Mutational analysis of a nanobody against an SCP2 domain-containing protein

The target was an SCP2 domain-containing protein from Bacteroidota: METKPEIAREIVLSLQDRFRPEKLEEGFETIFHFDIEGKNGGQFTAVIEKGACRVSQGLEGEAKCTIKTSDAVYEEIELGKRSAEMAFMMGKIKVSDLNEMLKFTKLFKRLF

Starting nanobody (both chains numbered sequentially): EVQLVESGGGLVQAGGSLRLSCVASGIDVEESSIAWYRQPPGNERDWVATIYKDEIEYADSVKGRFTVSRDNAKNTLYLQMNSLEPEDTATYYCWDFFHQIWGQGTLVTVSS

A model of the two together, with the target as the first chain:
Amino acid sequence: METKPEIAREIVLSLQDRFRPEKLEEGFETIFHFDIEGKNGGQFTAVIEKGACRVSQGLEGEAKCTIKTSDAVYEEIELGKRSAEMAFMMGKIKVSDLNEMLKFTKLFKRLF
Amino acid sequence: EVQLVESGGGLVQAGGSLRLSCVASGIDVEESSIAWYRQPPGNERDWVATIYKDEIEYADSVKGRFTVSRDNAKNTLYLQMNSLEPEDTATYYCWDFFHQIWGQGTLVTVSS
Repeated sequence: METKPEIAREIVLSLQDRFRPEKLEEGFETIFHFDIEGKNGGQFTAVIEKGACRVSQGLEGEAKCTIKTSDAVYEEIELGKRSAEMAFMMGKIKVSDLNEMLKFTKLFKRLF
Repeated sequence: EVQLVESGGGLVQAGGSLRLSCVASGIDVEESSIAWYRQPPGNERDWVATIYKDEIEYADSVKGRFTVSRDNAKNTLYLQMNSLEPEDTATYYCWDFFHQIWGQGTLVTVSS
């Protein structure tokens, strides 16, 4: 039985363990805010600096990119049940800096 | 490098039809996530329709009247607009998700 996260807050927190430092471009640093609505959501900050990734609860610091969506939409995207591209274009997930988001996602092992 | 060029706009009577083209270069429309947007005079751009792989989605306001199709040999997306209404008057743009590139737009005017 595989113990992968299924609810949004657990999926966001799991980013720290799914980080692939070998994919990190030299000098790349960023701060992300996740604002996930719903009973399975929450607010989180992911920081990539000095070759490491740290994820904490709360919105801390000045984010380069903010992601706002519902827990259900986030779960569907991360578990491979919904196209992230379609969700963004339809307005179901708000991303303040799409280029930063695209760079960020390449740095993590997918759940699906 | 990557370019999207819309064409086919013009003046049309209410109830009429018009087909817009979006010719792409530097990317393959078959492999891309490309959307149609429109900007009515004095208003923000609104999402109209998106095609990605086997998925096509439409805004509620155009569903049943507009159809997206793709011609991979010509590297072109089409937007067939039927039963046009004056509120469809706008500049129509195609947008590529992965490169965040807009076309220059093509003006559609629907007279009553």

Binding was never measured, and all structures and outcomes below are computational predictions.

(1) E57Y+F97W placed large aromatic side chains in CDR2 and CDR3. The starting nanobody, the initial reference, had no reliable position on the target, so neither original residue had assignable contacts. The variant underperformed in silico and likewise could not be placed with confidence.

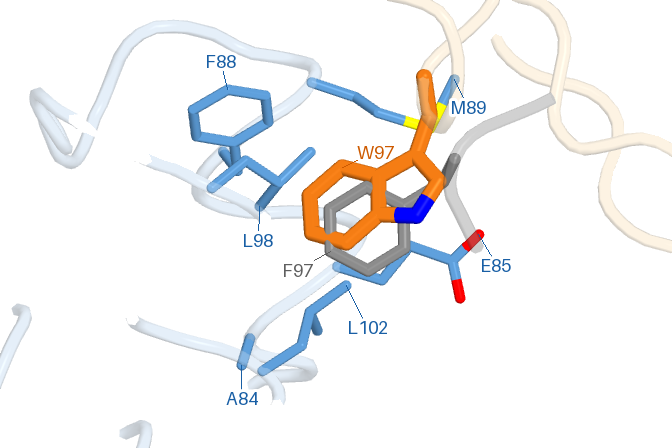
F97W near target Glu85, Phe88, Met89, Leu98 and Leu102, with the old side chain gray, the new one orange and target residues blue. Here and below, any dashes link polar atoms that lie close in one sampled model; a bond that most other predictions lack is treated as absent in the text.

(2) S33Q+T50S lengthened a polar side chain in CDR1 and removed a methyl group in CDR2, at positions without defined partners. The variant was predicted to bind worse. No dependable binding mode emerged to explain why.

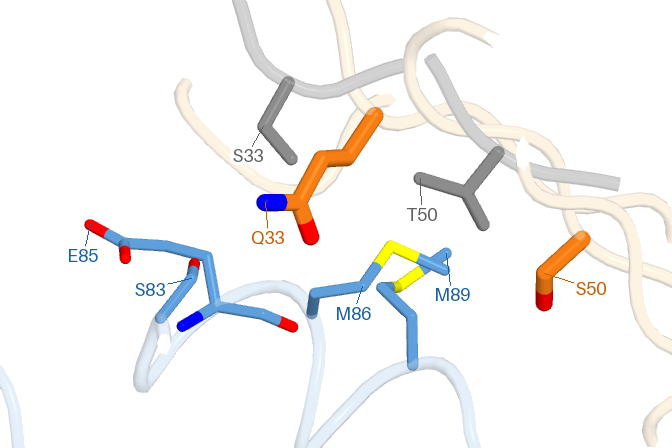
S33Q+T50S with target Ser83, Glu85, Met86 and Met89.

(3) T50Y replaced the same CDR2 threonine with a bulky phenolic side chain. A weaker binder was expected. Its placement remained uncertain, so the loss could not be traced to a contact.

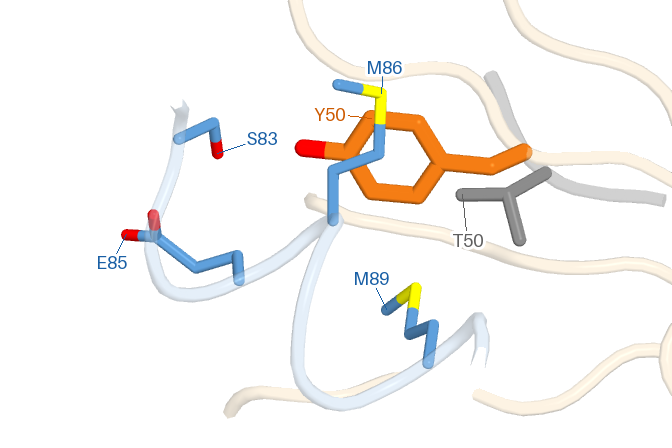
T50Y beside target Ser83, Glu85, Met86 and Met89.

(4) S33D+A35V+F98Y added a negative charge and a branched side chain to CDR1 and a hydroxyl to CDR3, again at sites with unknown contacts. The combination underperformed in silico, with no trustworthy complex to interpret.

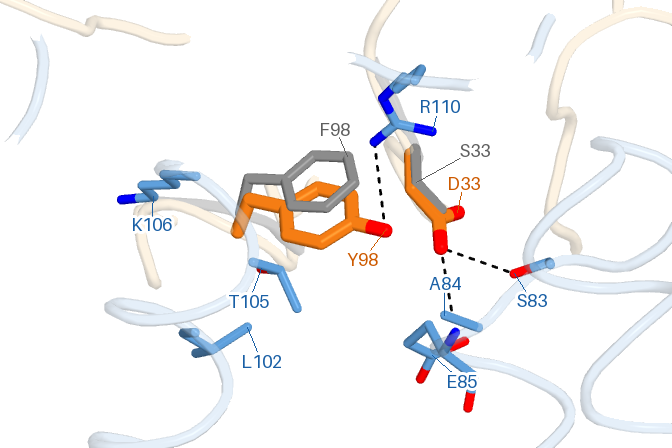
S33D+F98Y near target Ser83, Glu85, Leu102 and Lys106, with the reference overlaid on the variant's pose.

(5) Y52L exchanged a CDR2 tyrosine, whose contacts were undefined, for a smaller aliphatic residue. The variant was predicted to bind far better and became the reference. A defined complex appeared, with binder Leu52 against target Met86 and binder Phe97 among several hydrophobic helical residues. Leucine suits a methionine partner, and the tyrosine ring may have been too bulky for this arrangement.

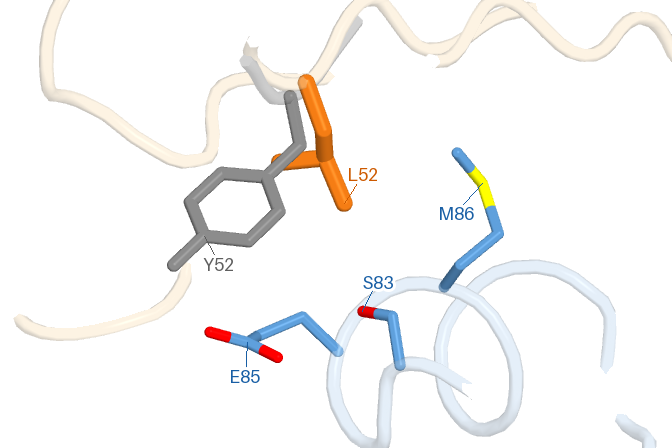
Y52L with target Ser83, Glu85 and Met86.

(6) T50R+F97Y+F98L altered Thr50, which lay against target Met86 and Met89; Phe97, which contacted target Glu85, Phe88, Met89, Leu98 and Leu102; and Phe98, which touched target Glu85 and Leu102. The modelled interface deteriorated sharply, and the binding mode became uncertain. Burying a charge or a hydroxyl on this largely nonpolar surface may have been costly, although the mutations were not separated.

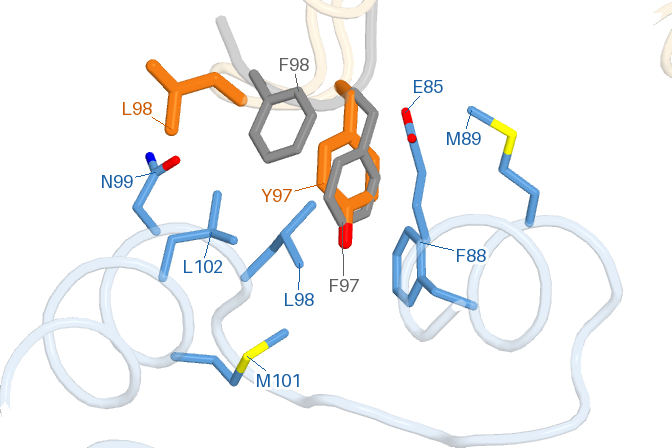
F97Y+F98L among target Glu85, Phe88, Met89, Leu98 and Leu102.

(7) L52P+E57D changed two CDR2 residues resting on target Met86, of which Glu57 also reached target Met90. A much weaker binder was expected, and it lacked a reliable orientation. Proline may have distorted the loop, or the shorter aspartate may have fallen short of the methionines.

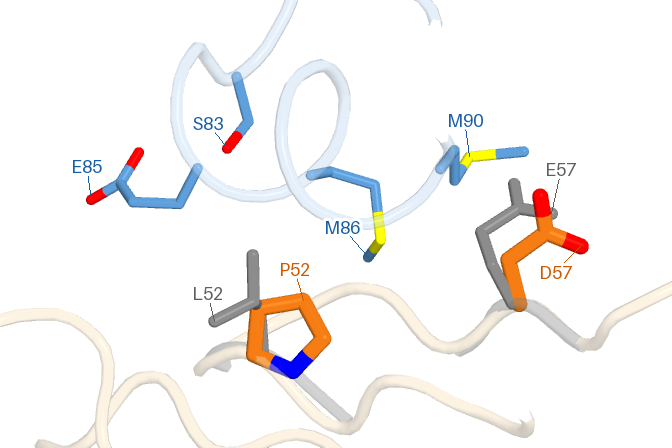
L52P+E57D overlaid on the reference pose, with target Ser83, Glu85, Met86 and Met90.

(8) L52S+F97W shortened the binder residue touching target Met86 and enlarged the ring lying among target Phe88, Met89, Leu98 and Leu102. The pair was predicted to destabilize the complex severely, and contacts could no longer be assigned. Lost leucine packing or an oversized indole could have been responsible.

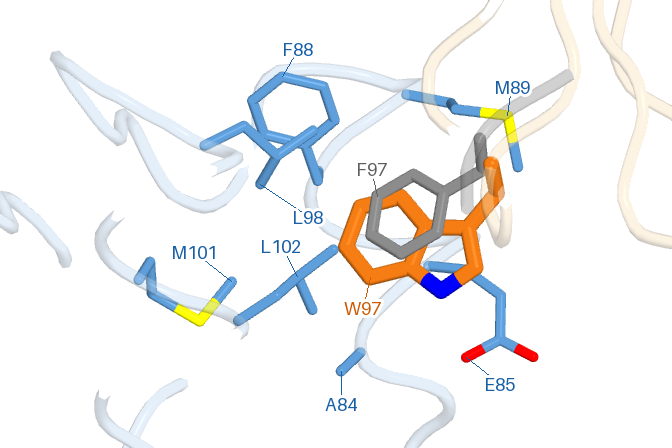
F97W among target Glu85, Phe88, Met89, Leu98 and Leu102.

(9) L52S+E55Y+F98H replaced two CDR2 residues touching target Met86 and the CDR3 ring touching target Glu85 and Leu102. The modelled interface deteriorated. Binder Ser52 had no persistent partner, His98 only grazed the target, and Glu57 lost target Met90. These losses apparently outweighed new hydrogen bonds from binder Tyr55 and Ser33 to target Glu85, and the packing of binder Tyr55 and Trp47 against target Met86.

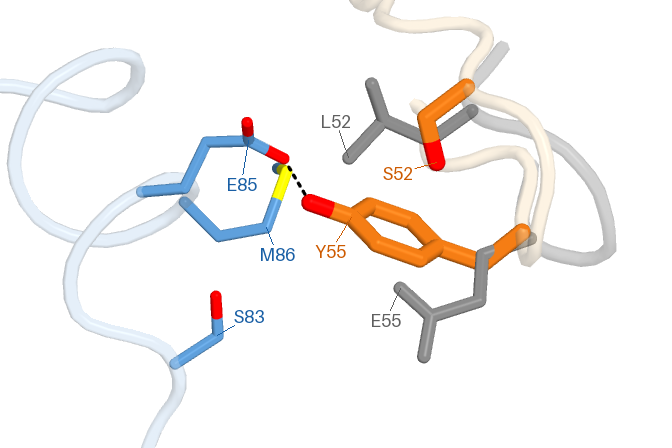
L52S+E55Y near target Ser83, Glu85 and Met86, with the reference overlaid on the variant's pose.

(10) T50S+F98L trimmed the threonine against target Met86 and Met89 and removed the ring beside target Glu85 and Leu102. The variant outperformed the reference in silico and replaced it. Binder Ser50 retained both methionine contacts, whereas Leu98 made no lasting contact and Leu52 left target Met86. Binder Ser33 now hydrogen-bonded to target Glu85 and touched target Met89. The smaller side chains may have let CDR1 settle against the helix, but neither mutation could be credited alone.

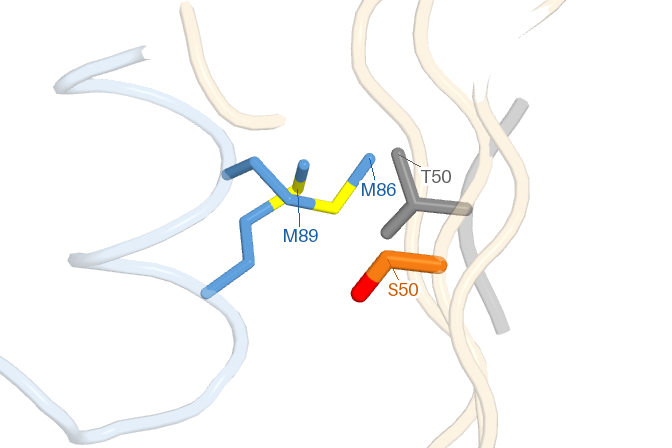
T50S with target Met86 and Met89.

(11) S33Y enlarged the CDR1 serine that hydrogen-bonded to target Glu85 and lay against target Met89. This single mutation was predicted to make binding far worse, and no credible complex remained. Although tyrosine also carries a hydroxyl, its ring probably could not fit where serine did.

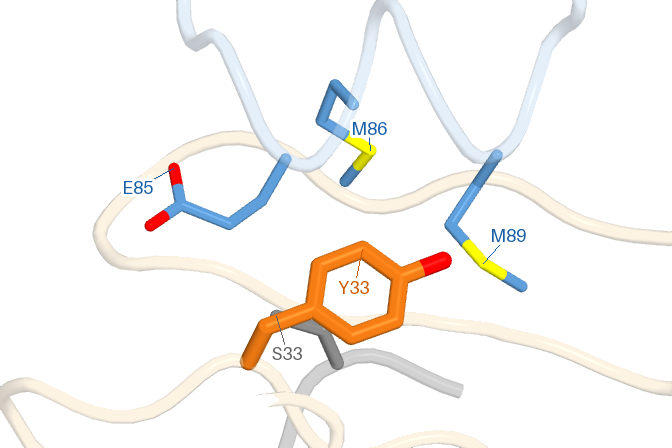
S33Y beside target Glu85, Met86 and Met89.

(12) S32A+L52E+H99N changed Leu52, which now rested against target Glu85, and two residues without sustained contacts, Ser32 in CDR1 and His99 in CDR3. The modelled interface improved, and all three mutations entered the reference. Binder Glu52 hydrogen-bonded to Ser83 in a target loop, while binder Ala32 and Asn99 stayed unengaged. The new bond may have outweighed repulsion from nearby target Glu85, although indirect effects of the other two mutations could not be excluded.

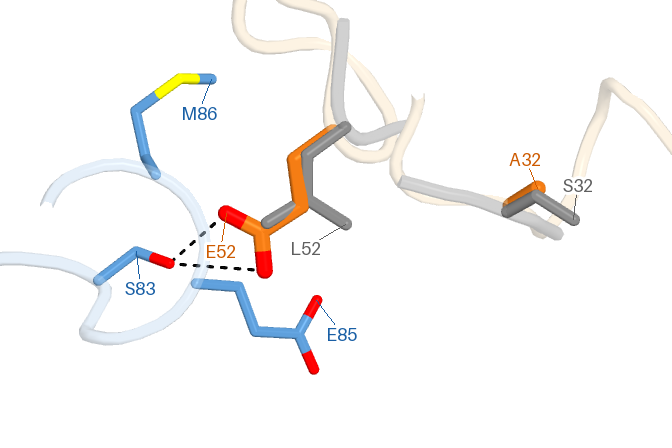
S32A+L52E with target Ser83, Glu85 and Met86.

(13) E52W+E57R replaced two CDR2 glutamates, the first bonded to target Ser83 and the second lying along target Met86 and Met90. The variant underperformed badly in silico and lost its defined orientation. Tryptophan may have restored the crowding suspected for binder Tyr52, though the charge reversal at position 57 could also have contributed.

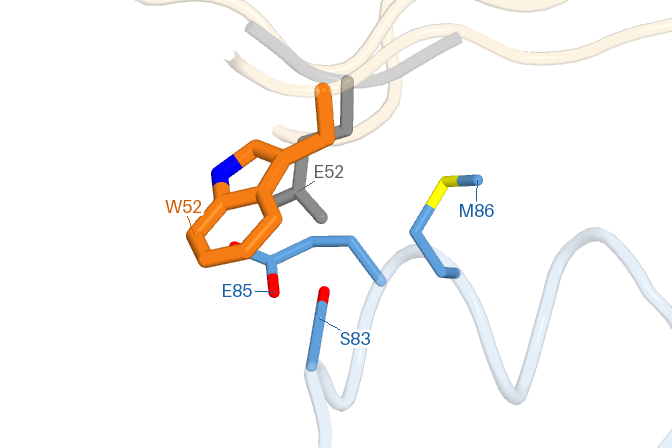
E52W near target Ser83, Glu85 and Met86.

(14) I51L+F97Y altered Ile51 in CDR2, which only brushed target Met86 and Met89, and Phe97, which sat against target Glu85, Phe88, Met89, Leu98 and Leu102. Strong destabilization of the complex was predicted. The nanobody shifted, bringing its Tyr97 against target Lys81, Arg82 and Ser83, while its Leu51 still grazed target Met86. The ring's move to polar neighbours suggested that the hydrophobic patch accommodated a hydroxyl poorly, although F97Y was not tested alone.

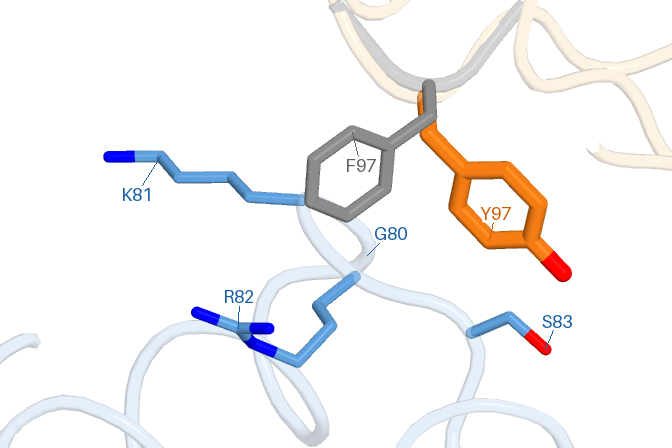
F97Y near target Gly80, Lys81, Arg82 and Ser83, with the reference overlaid on the variant's pose.

(15) S33D+E52M+W95D replaced the hydrogen-bond partners of target Glu85 and Ser83, together with the CDR3 tryptophan covering target Phe88 and Met89. The variant was expected to be a far weaker binder and could not be positioned reliably. Plausibly, binder Asp33 repelled target Glu85, and binder Asp95 put a charge where an aromatic surface had been.

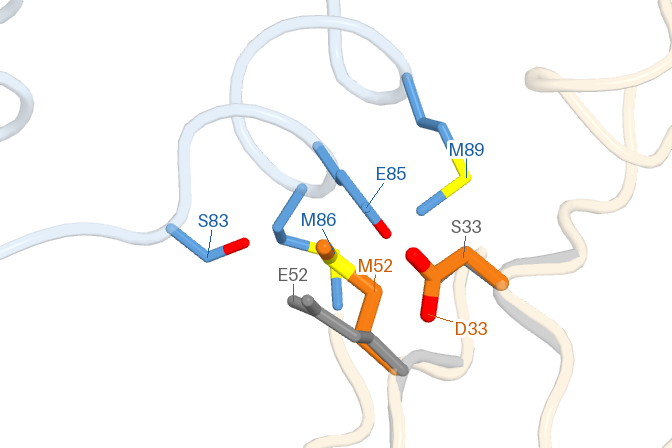
S33D+E52M overlaid on the reference pose, with target Ser83, Glu85, Met86 and Met89.

(16) D28T+K53R removed a charge in CDR1 and exchanged basic residues in CDR2, at positions lacking persistent target contacts. Predicted binding was essentially unchanged, and the reference was kept. Neither new side chain engaged the target, which probably explained the neutral result.

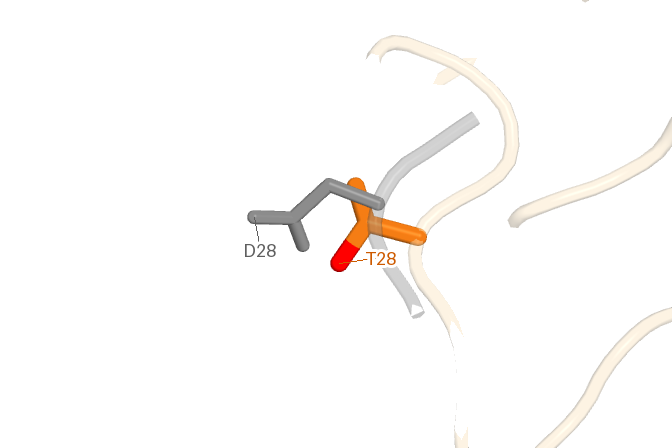
D28T, with no target residue near enough to be drawn.

(17) S33P+W95L+F97L removed the hydroxyl bonded to target Glu85 and both CDR3 rings lying on target Phe88 and Met89. The modelled interface deteriorated greatly, leaving no well-defined complex. Proline could not supply serine's hydrogen bond, and two leucines probably covered the hydrophobic patch less fully than the rings had.

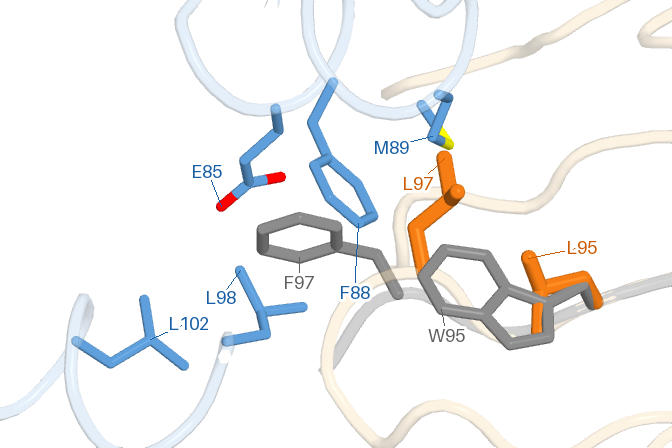
W95L+F97L overlaid on the reference pose, with target Glu85, Phe88, Met89, Leu98 and Leu102.

The best design was variant 12, which carried S32A+T50S+Y52E+F98L+H99N relative to the start. It was predicted to bind far better than the starting nanobody, with moderate confidence in its interface.

Final sequence: EVQLVESGGGLVQAGGSLRLSCVASGIDVEEASIAWYRQPPGNERDWVASIEKDEIEYADSVKGRFTVSRDNAKNTLYLQMNSLEPEDTATYYCWDFLNQIWGQGTLVTVSS

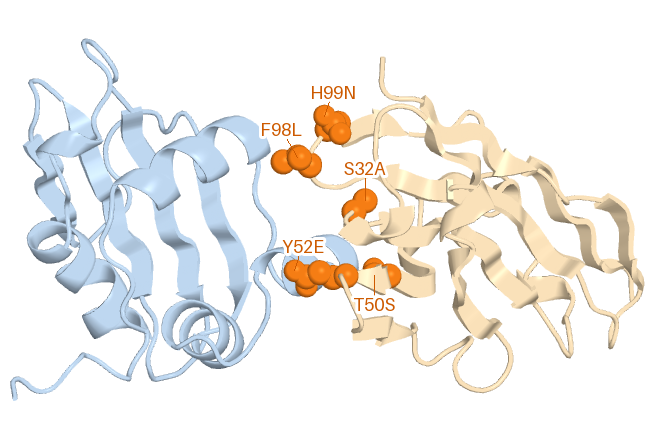
The final complex, with the target pale blue, the nanobody pale orange and side chains differing from the start shown as orange spheres.

Overall, the predictions favored a binder that covered the target's hydrophobic helical surface with aromatic side chains. Binder Trp95 and Phe97 lay on target Phe88 and Met89, with the phenylalanine also reaching target Leu98 and Leu102, and framework Trp47 contacted target Met89 and Met90. Small residues at binder positions 33, 35 and 50 accommodated target Met89, while binder Glu55 and Glu57 lay along target Met86. Hydrogen bonds joined binder Ser33 to target Glu85, binder Glu52 to target Ser83, binder Gln100 to target Asn99, and framework Tyr37 to the backbone of target Met89.

At binder position 52, the predictions favored leucine or glutamate over a large aromatic ring, and position 98 did not need a ring. They disfavored tyrosine at positions 33 and 50, each tested singly. Every variant that replaced binder Glu57, Trp95 or Phe97 also fared worse, which argued for keeping them, although those mutations were only tested in combinations.